The target was a lipocalin-like domain-containing protein from Pseudomonadota. Its binding site spread across several strands and loops, mixing hydrophobic side chains with charged ones.

Target sequence: MTMPDRAALLGTWKMVSWQREVLATGERTDALGPEPVGYITYGADGRCSVIVVKRDRPPPTTLPPTEEERVRLFDSMLAYAGTYTVDEEKVVHHVDASWNQTWTGTDQVRFYQLEGDKLMLRSAPAKDPHTGELGFHLVQFERV

The starting design was a 92-residue minibinder: HHETPQQRLVRAFLRYVEHVLDTRPLSPRSREALEDVREFLEQLAGHGRSNAVVIVVLLYAREQVQEYVEEGDIPPEVLAMIRYLIKELRRQ

A model of the two together, with the target as the first chain:
């Protein structure tokens, strides 16, 4: 099959799912609820950006939002921008701006599979902080 | 009861990693990196997974140990086995 390169990743991809996959069993559960709303863009200028929100994400009831609403709104999304590098095995997002400051300055390694207009990204394996089980974040996209 | 070719390769590598952990004086950081690799391999050996998943784990394992192999702390055979397994799994 065709090996993807930087040119094949260029453009905007609509998120279809974001799941956690258990390494041992392959069992998948939604990481940000079902059918998240989001996009990733890989630019020809070498920059990338991603934003995703939970589908069930009610707007705040007040302006400004309550403290509890701010926590809920923060916890129900992910957003960052940076530069990216690509080789035949992975794309690395070099994050320089993020919704969560703990991500700023990090390198987010994503192992990719490209098949026509479908893109799948798999994170590095890591332990789930709640269950202790090793797994991946698995994000599936379709080209816009 | 059949062990797949993939599981045989993973178990062979697991046995080598266990040998290194048991016999080599490793710095704490090198030991931690190899312990993580051992845990990855144990889970893969116990549960057959797609070659794509196993390759992702091996690519990550390579990144985790690369520095310590270059420093001479982890034996270079660890990287050689990772590269070999990735190559073999891609052939299948």
């Amino acid at each position: 099959m065709t090996m993807p390169d930087r040119a094949a990743l260029l453009g905007t991809w609509k998120m279809v799912s974001w799941q956690r996959e258990v390494l041992a069993t392959g069992e998948r559960t939604d990481a940000l609820g079902p059918e998240p709303v989001g996009y990733i863009t890989y630019g020809a200028d070498g920059r990338c950006s991603v934003i995703v929100v939970k589908r069930d994400r009610p707007p705040p009831t007040t302006l400004p939002p309550t403290e509890e609403e701010r926590v809920r709104l923060f916890d129900s999304m992910l957003a960052y921008a940076g530069t990216y590098t690509v080789d035949e095995e992975k794309v690395v997002h070099h994050v320089d701006a993020s919704w969560n400051q703990t991500w700023t300055g990090t390198d987010q390694v994503r192992f990719y599979q490209l098949e026509g207009d479908k893109l799948m990204l798999r994170s590095a394996p890591a332990k789930d902080p709640h269950t202790g089980e090793l797994g991946f974040h698995l994000v599936q996209f379709e080209r816009v | 009861h059949h062990e797949t070719p993939q599981q045989r390769l993973v178990r062979a590598f697991l046995r080598y990693v266990e040998h290194v952990l048991d016999t080599r004086p490793l710095s704490p950081r090198s030991r931690e990196a190899l312990e993580d690799v051992r845990e990855f391999l144990e889970q893969l050996a116990g549960h057959g997974r797609s070659n794509a998943v196993v390759i992702v784990v091996l690519l990550y394992a390579r990144e985790q140990v690369q520095e310590y192999v270059e420093e001479g702390d982890i034996p270079p055979e660890v990287l050689a086995m990772i590269r070999y397994l990735i190559k073999e799994l891609r052939r299948q």

The binder's second helix lay against target Leu23, Ala24, Pro125 and Leu134, and the following loop reached target Glu21. Its third helix crossed target Phe111, Arg122 and Phe136, and its fourth reached target Glu89.

All structures and binding outcomes here came from computation, not experiment. Each mutant was made from, and compared with, the best design up to that point, called the parent. Changes always refer to binder residues.

## Mutant 1

When Leu44Gln, Arg62Met and Arg90Tyr were introduced, predicted binding weakened greatly. No reliable complex emerged, leaving only the old contacts to reason from. Binder Leu44 had rested on target Leu23, Arg90 had formed a salt bridge with target Glu89, and Arg62 had grazed that same glutamate. Making a hydrophobic contact polar while removing two positive charges may have been too much together.

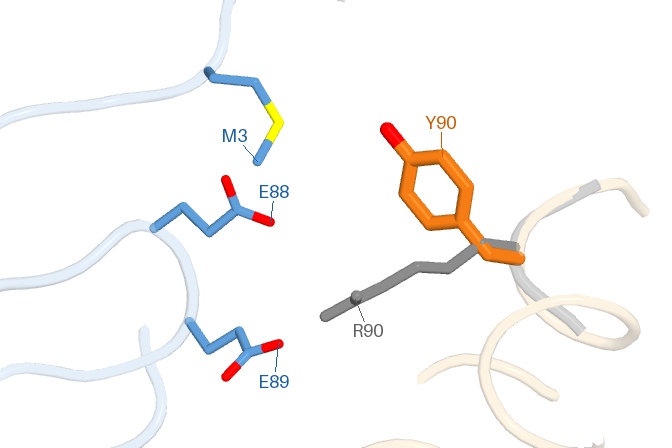
Arg90Tyr, overlaid on the parent's pose near target Glu88 and Glu89, with the old side chain gray, the new one orange and target residues blue. These views use one predicted model apiece and draw its polar contacts as dashes; a bond that most other predictions lack is treated as absent in the text.

## Mutant 2

The Gln43Ala, Glu63Tyr and Arg90Tyr mutant was predicted to bind about as well as the parent, which was retained. Binder Ala43 kept target Ala24 but exchanged Leu134 for Leu23. Tyr63 replaced a salt bridge to target Lys90 with packing against Lys90 and Val109, while Tyr90 made no lasting contact. Elsewhere, binder Tyr60 gained target Phe111, His47 left Ala24, and Val56 and Val57 left Phe136. New packing may have offset the losses.

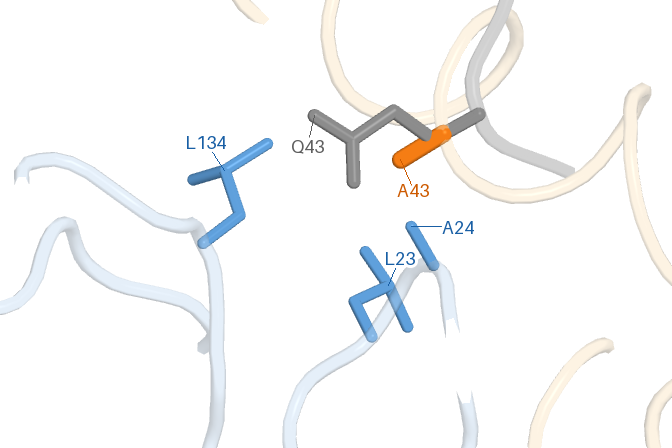
Gln43Ala beside target Leu23, Ala24 and Leu134.

## Mutant 3

For the Phe40Tyr, Tyr60Glu and Arg90Glu mutant, predicted binding strength fell. Binder Tyr40 kept target Leu134 but lost Pro125. Glu60 still lay on target Ala124 and Pro125, a nonpolar surface probably ill suited to a charge. Glu90 could not pair with target Glu89, and binder Glu63 lost its salt bridge too. Small gains at target Leu23 and Ala24 apparently did not compensate.

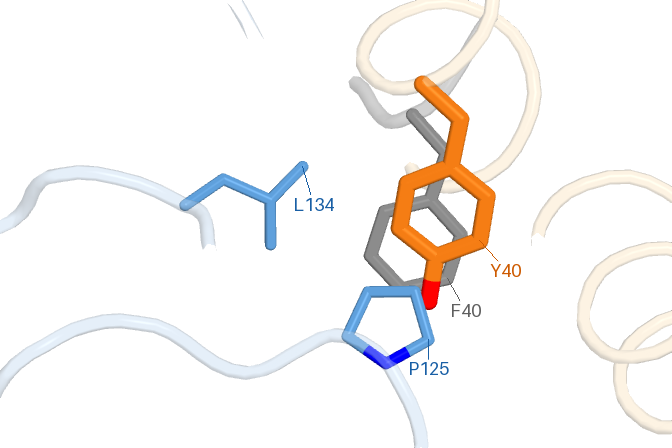
Phe40Tyr beside target Pro125 and Leu134.

## Mutant 4

With Phe40Ile, Arg49Lys and Ala52Val, modelled affinity was lower than the parent's. The smaller binder Ile40 no longer reached target Pro125. In the loop, Lys49 hydrogen-bonded to the backbone of target Leu23 and Ala24 but lacked the salt bridge Arg49 had made with Glu21, suggesting that positive charge alone was not enough. Val52 pressed closer to target Gln113, without rescuing the combination.

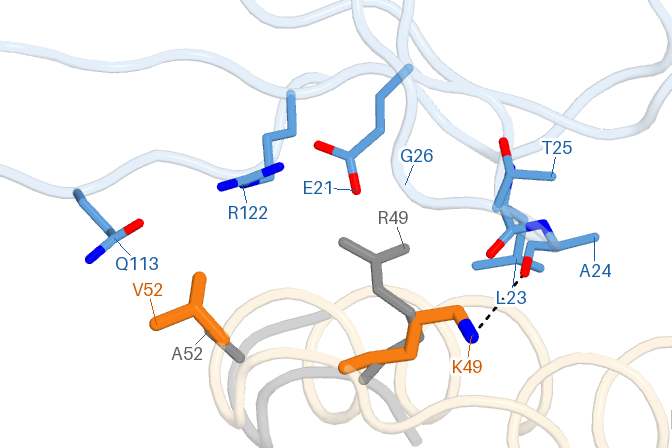
Arg49Lys and Ala52Val with target Glu21, Leu23, Ala24 and Gln113.

## Mutant 5

Carrying Glu39Met, Arg49Tyr and Tyr60Gly, the binder fell far short of the parent in predicted binding. Its placement on the target was uncertain. The changes removed the charges that had paired binder Glu39 with target Lys127 and Arg49 with target Glu21. Glycine also left no side chain to cover target Ala124 and Pro125, and may have loosened the third helix.

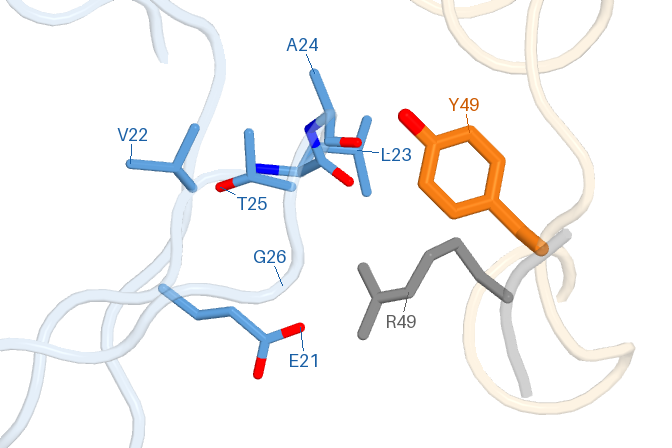
Arg49Tyr near target Glu21, Leu23 and Ala24.

## Mutant 6

Computationally, the binder with Gln43Asn, Leu59Gln and Arg62Ala compared unfavorably with the parent. Binder Asn43 traded target Ala24 for Leu23, and Ala62 lost a faint contact with target Glu89. Gln59 kept leucine's packing on target Glu89 and Phe111 and added a hydrogen bond to Glu89. That bond may not have repaid the cost of placing a polar group beside Phe111. Binder Phe40 also slipped off target Pro125.

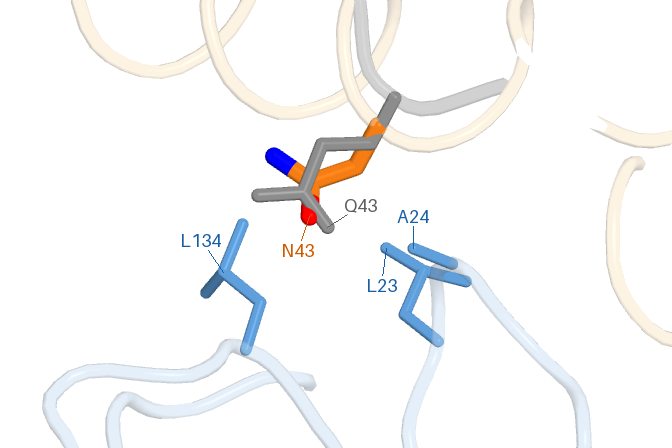
Gln43Asn beside target Leu23, Ala24 and Leu134.

## Mutant 7

Once Phe40Leu, Leu44Phe and Arg49Val were introduced, predicted binding dropped sharply. The model offered no dependable arrangement of the two proteins. The first two changes reshaped the binder surface that had met target Leu23, Pro125 and Leu134. The third left a short hydrocarbon side chain, unable to reproduce arginine's salt bridge or hydrogen bond.

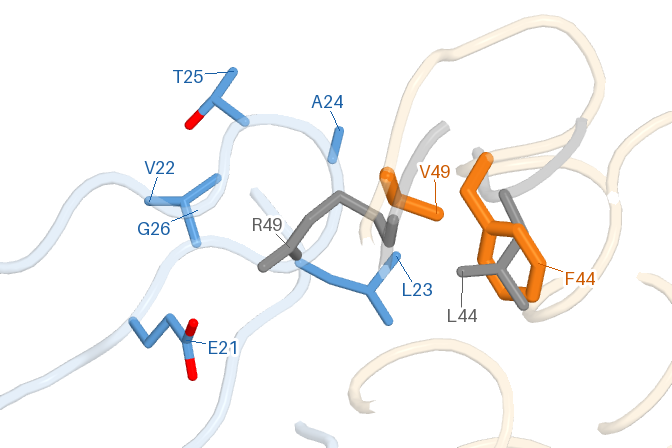
Arg49Val and Leu44Phe near target Glu21, Leu23 and Ala24.

## Mutant 8

The Gln43Ala, Leu44Phe and Ala52Ile mutant was predicted to bind worse than the parent. Binder Ala43 touched only target Leu23, giving up Ala24 and Leu134, and the larger Phe44 found no partner beyond Leu23. Ile52 packed against target Gln113, but binder His47 left Ala24, and Val56 and Val57 left Phe136. Mutant 2 had tolerated those last losses, so they alone did not explain the decline.

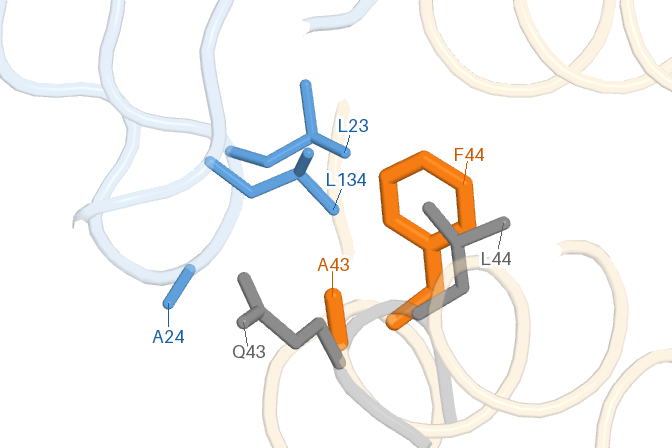
Gln43Ala and Leu44Phe beside target Leu23, Ala24 and Leu134.

## Mutant 9

For the Arg49Leu, Arg62Lys and Glu63Asp mutant, computed binding strength shrank drastically. No trustworthy complex was obtained. The changes at binder positions 62 and 63 preserved charge, although the shorter aspartate may have struggled to reach target Lys90. Arg49Leu was the largest chemical departure, removing the group that had engaged target Glu21 and the Leu23 backbone.

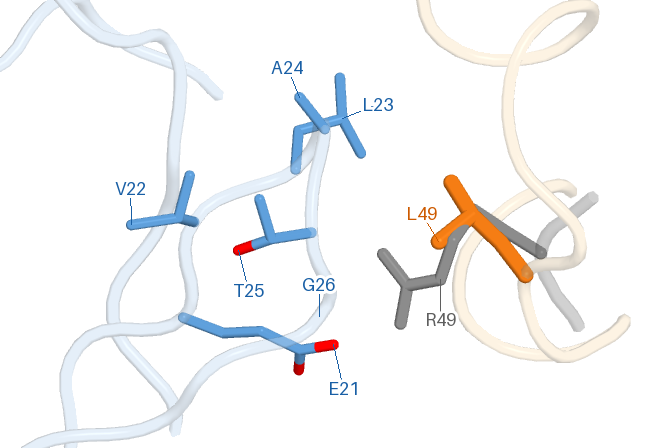
Arg49Leu near target Glu21, Leu23 and Ala24.

## Mutant 10

With Glu39Asp, Val56His and Tyr60Val, modelled affinity was far higher than the parent's. Binder His56 kept valine's contacts with target Phe111, Arg122 and Phe136 and added a hydrogen bond to the Ser123 backbone. Histidine can both pack with its ring and bond through its nitrogens, which plausibly suited this spot. Val60 still covered target Ala124 and Pro125 and now met Phe111, perhaps fitting more snugly than tyrosine.

Binder Asp39 lost the salt bridge to target Lys127 and only brushed Leu134, so that bridge appeared dispensable. Nearby, binder Gln43 gained target Leu23 and Glu63 packed against Lys90, while Val57 left Phe136. No single change could be credited, and all three passed into the new parent.

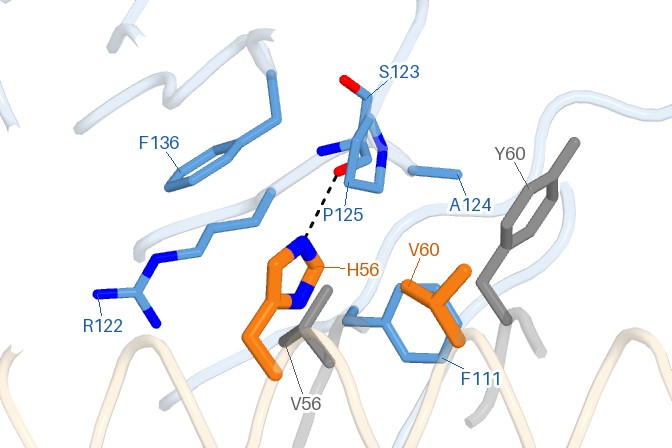
Val56His and Tyr60Val among target Phe111, Arg122, Ser123, Ala124, Pro125 and Phe136.

## Mutant 11

With Leu44Ile, Glu63His and Leu85Gly included, the binder was predicted to outperform the parent. Binder His63 gave up the salt bridge with target Lys90 but packed against Lys90, Val109 and Phe111, suggesting that a compact ring suited this largely nonpolar patch. Ile44 stayed on target Leu23, which binder Phe40 now reached too, while His47 left Ala24. Position 85 had no lasting target contact before or after, so its role was unexplained. All three changes were carried forward.

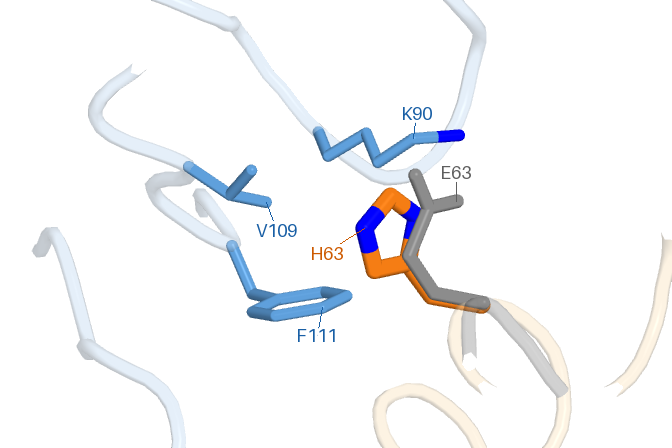
Glu63His beside target Lys90, Val109 and Phe111.

## Mutant 12

Computationally, the binder carrying Arg49Asn, Val53His and His63Tyr bound much less favorably than the parent. Binder Asn49 lost hold of the target altogether. His53 hydrogen-bonded to target Glu21, arginine's former partner, but abandoned valine's packing on Phe136. Tyr63 kept target Lys90 and Val109 while missing Phe111. One new hydrogen bond seemed a poor exchange for these losses.

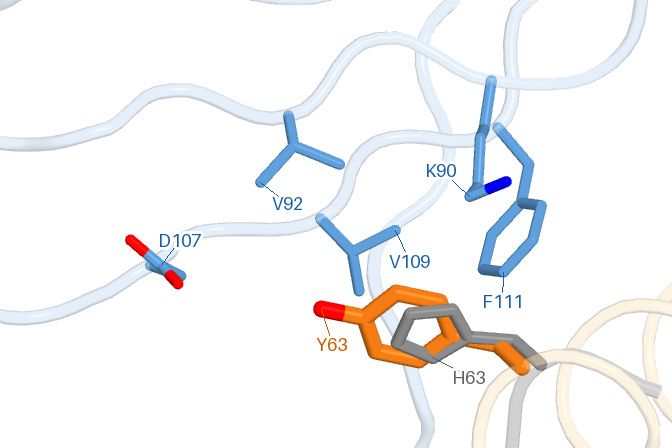
His63Tyr beside target Lys90, Val109 and Phe111.

## Mutant 13

When Phe40Met, Arg49Leu and Val53Trp were introduced, predicted binding weakened severely. The binder could not be placed with confidence. Flexible methionine replaced the ring that had spanned target Leu23, Pro125 and Leu134, and leucine again removed the partner for target Glu21. Tryptophan may also have been too bulky for the space against target Phe136.

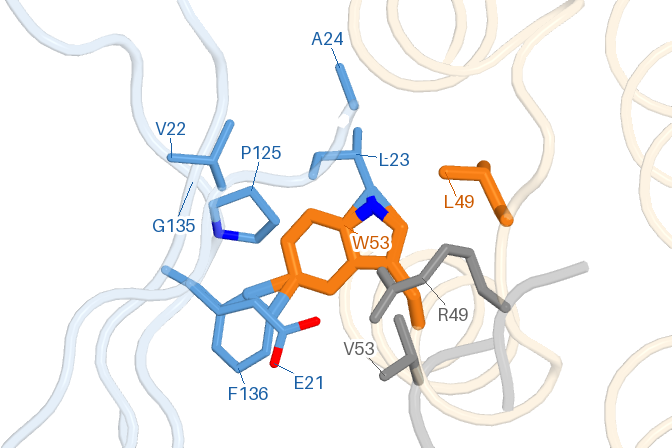
Val53Trp and Arg49Leu near target Glu21, Leu23 and Phe136.

## Mutant 14

The Leu59Glu, Val60Ile and Arg62His mutant was predicted to bind far worse than the parent. Binder Ile60 kept all of valine's partners, so the contacts pointed instead to the area around target Glu89. In this parent, binder Arg62 formed a salt bridge with Glu89, which His62 lost. Glu59 still packed on target Glu89 and Phe111 but put a negative charge beside the glutamate, probably turning local attraction into repulsion.

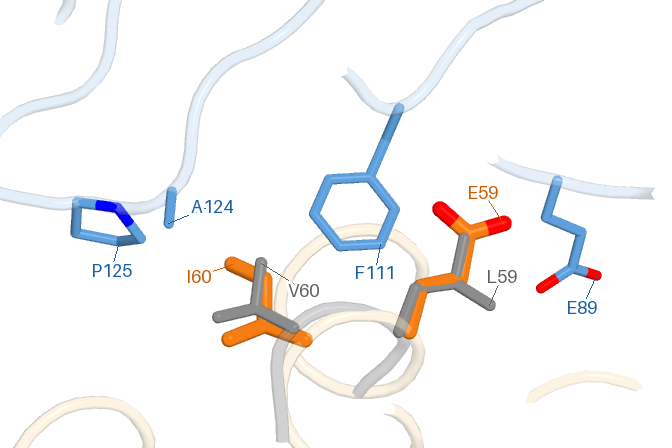
Val60Ile and Leu59Glu with target Glu89, Phe111, Ala124 and Pro125.

## Mutant 15

For the Asp39Glu, Ile44Arg and Arg49Lys mutant, predicted binding strength fell steeply. Binder Glu39 regained packing on target Leu134, though not the bridge to Lys127. Arg44 packed on target Leu23 and hydrogen-bonded to its backbone, but brought a charge to a hydrophobic contact. Lys49 merely grazed target Thr25. As in mutant 4, lysine failed to pair with target Glu21, perhaps lacking the reach and geometry of arginine's guanidinium group.

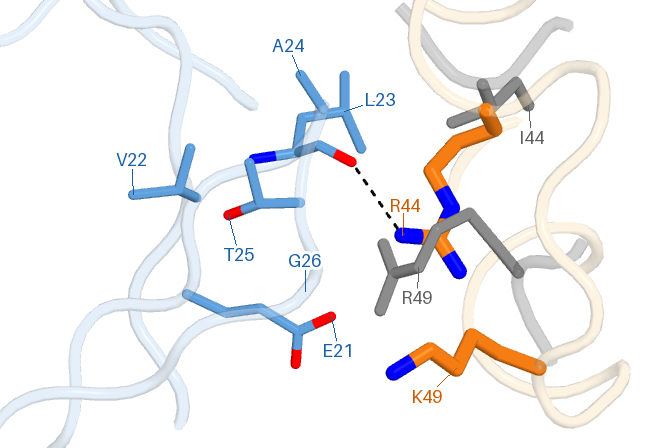
Arg49Lys and Ile44Arg near target Glu21, Leu23 and Thr25.

## Mutant 16

With Arg49Tyr, His56Trp and His63Gln, modelled affinity was far lower than the parent's. No convincing complex formed. Tyrosine could not supply the salt bridge to target Glu21, and glutamine removed the ring lying on target Val109 and Phe111. Tryptophan may have crowded the place where binder His56 had met the target Ser123 backbone.

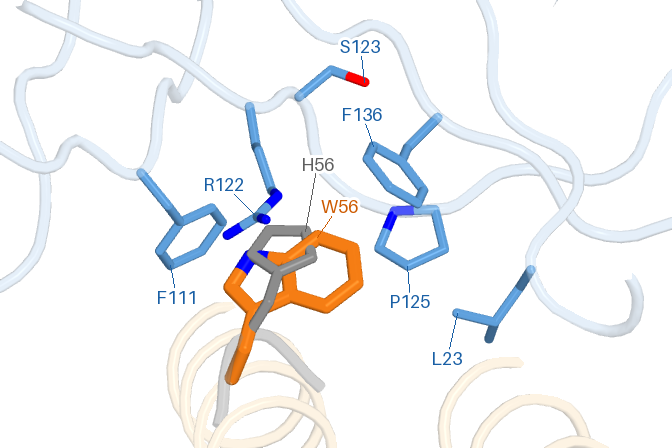
His56Trp among target Phe111, Arg122, Ser123 and Phe136.

## The final design

The best design was mutant 11, which carried Glu39Asp, Leu44Ile, Val56His, Tyr60Val, Glu63His and Leu85Gly. Its interface was modelled with confidence, and its predicted binding was far better than the starting design's.

Final sequence: HHETPQQRLVRAFLRYVEHVLDTRPLSPRSREALEDVRDFLEQIAGHGRSNAVVIHVLLVARHQVQEYVEEGDIPPEVLAMIRYGIKELRRQ

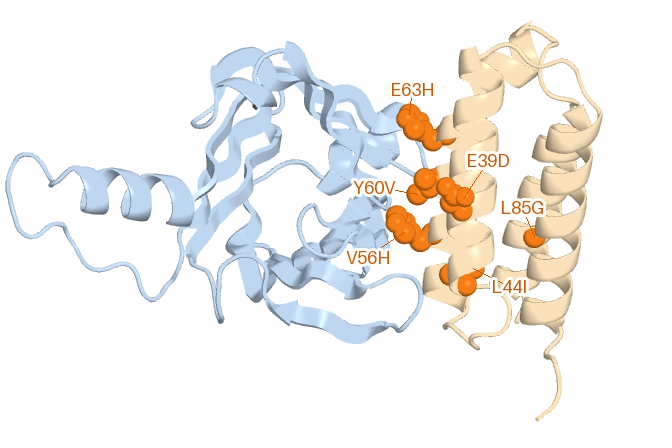
The final complex, with the target pale blue, the binder pale orange and side chains that differ from the start as orange spheres.

## What this target wanted

Because changes always came in groups, these preferences were inferred. On the binder's second helix, the predictions favored Phe40 across target Leu23, Pro125 and Leu134, with Gln43 alongside and a branched hydrophobic residue at 44. In the loop they favored Arg49, bonded to target Glu21 and the Leu23 backbone. Every mutant that replaced it was predicted to bind worse.

On the third helix, the predictions favored compact side chains: Val53 on target Phe136, Val57 on Leu23, His56 bonded to the Ser123 backbone, and Leu59, Val60 and His63 around Phe111. Binder Arg62 and Arg90 supplied positive charge beside target Glu89, although losing Arg90 was tolerated once. The original salt bridges to target Lys127 and Lys90 appeared expendable.

The predictions argued against acidic residues near target Glu89, charges at binder positions 44 and 60, and tryptophan at 53 or 56. Overall, they favored close packing over the hydrophobic patches, with arginines meeting the target's glutamates.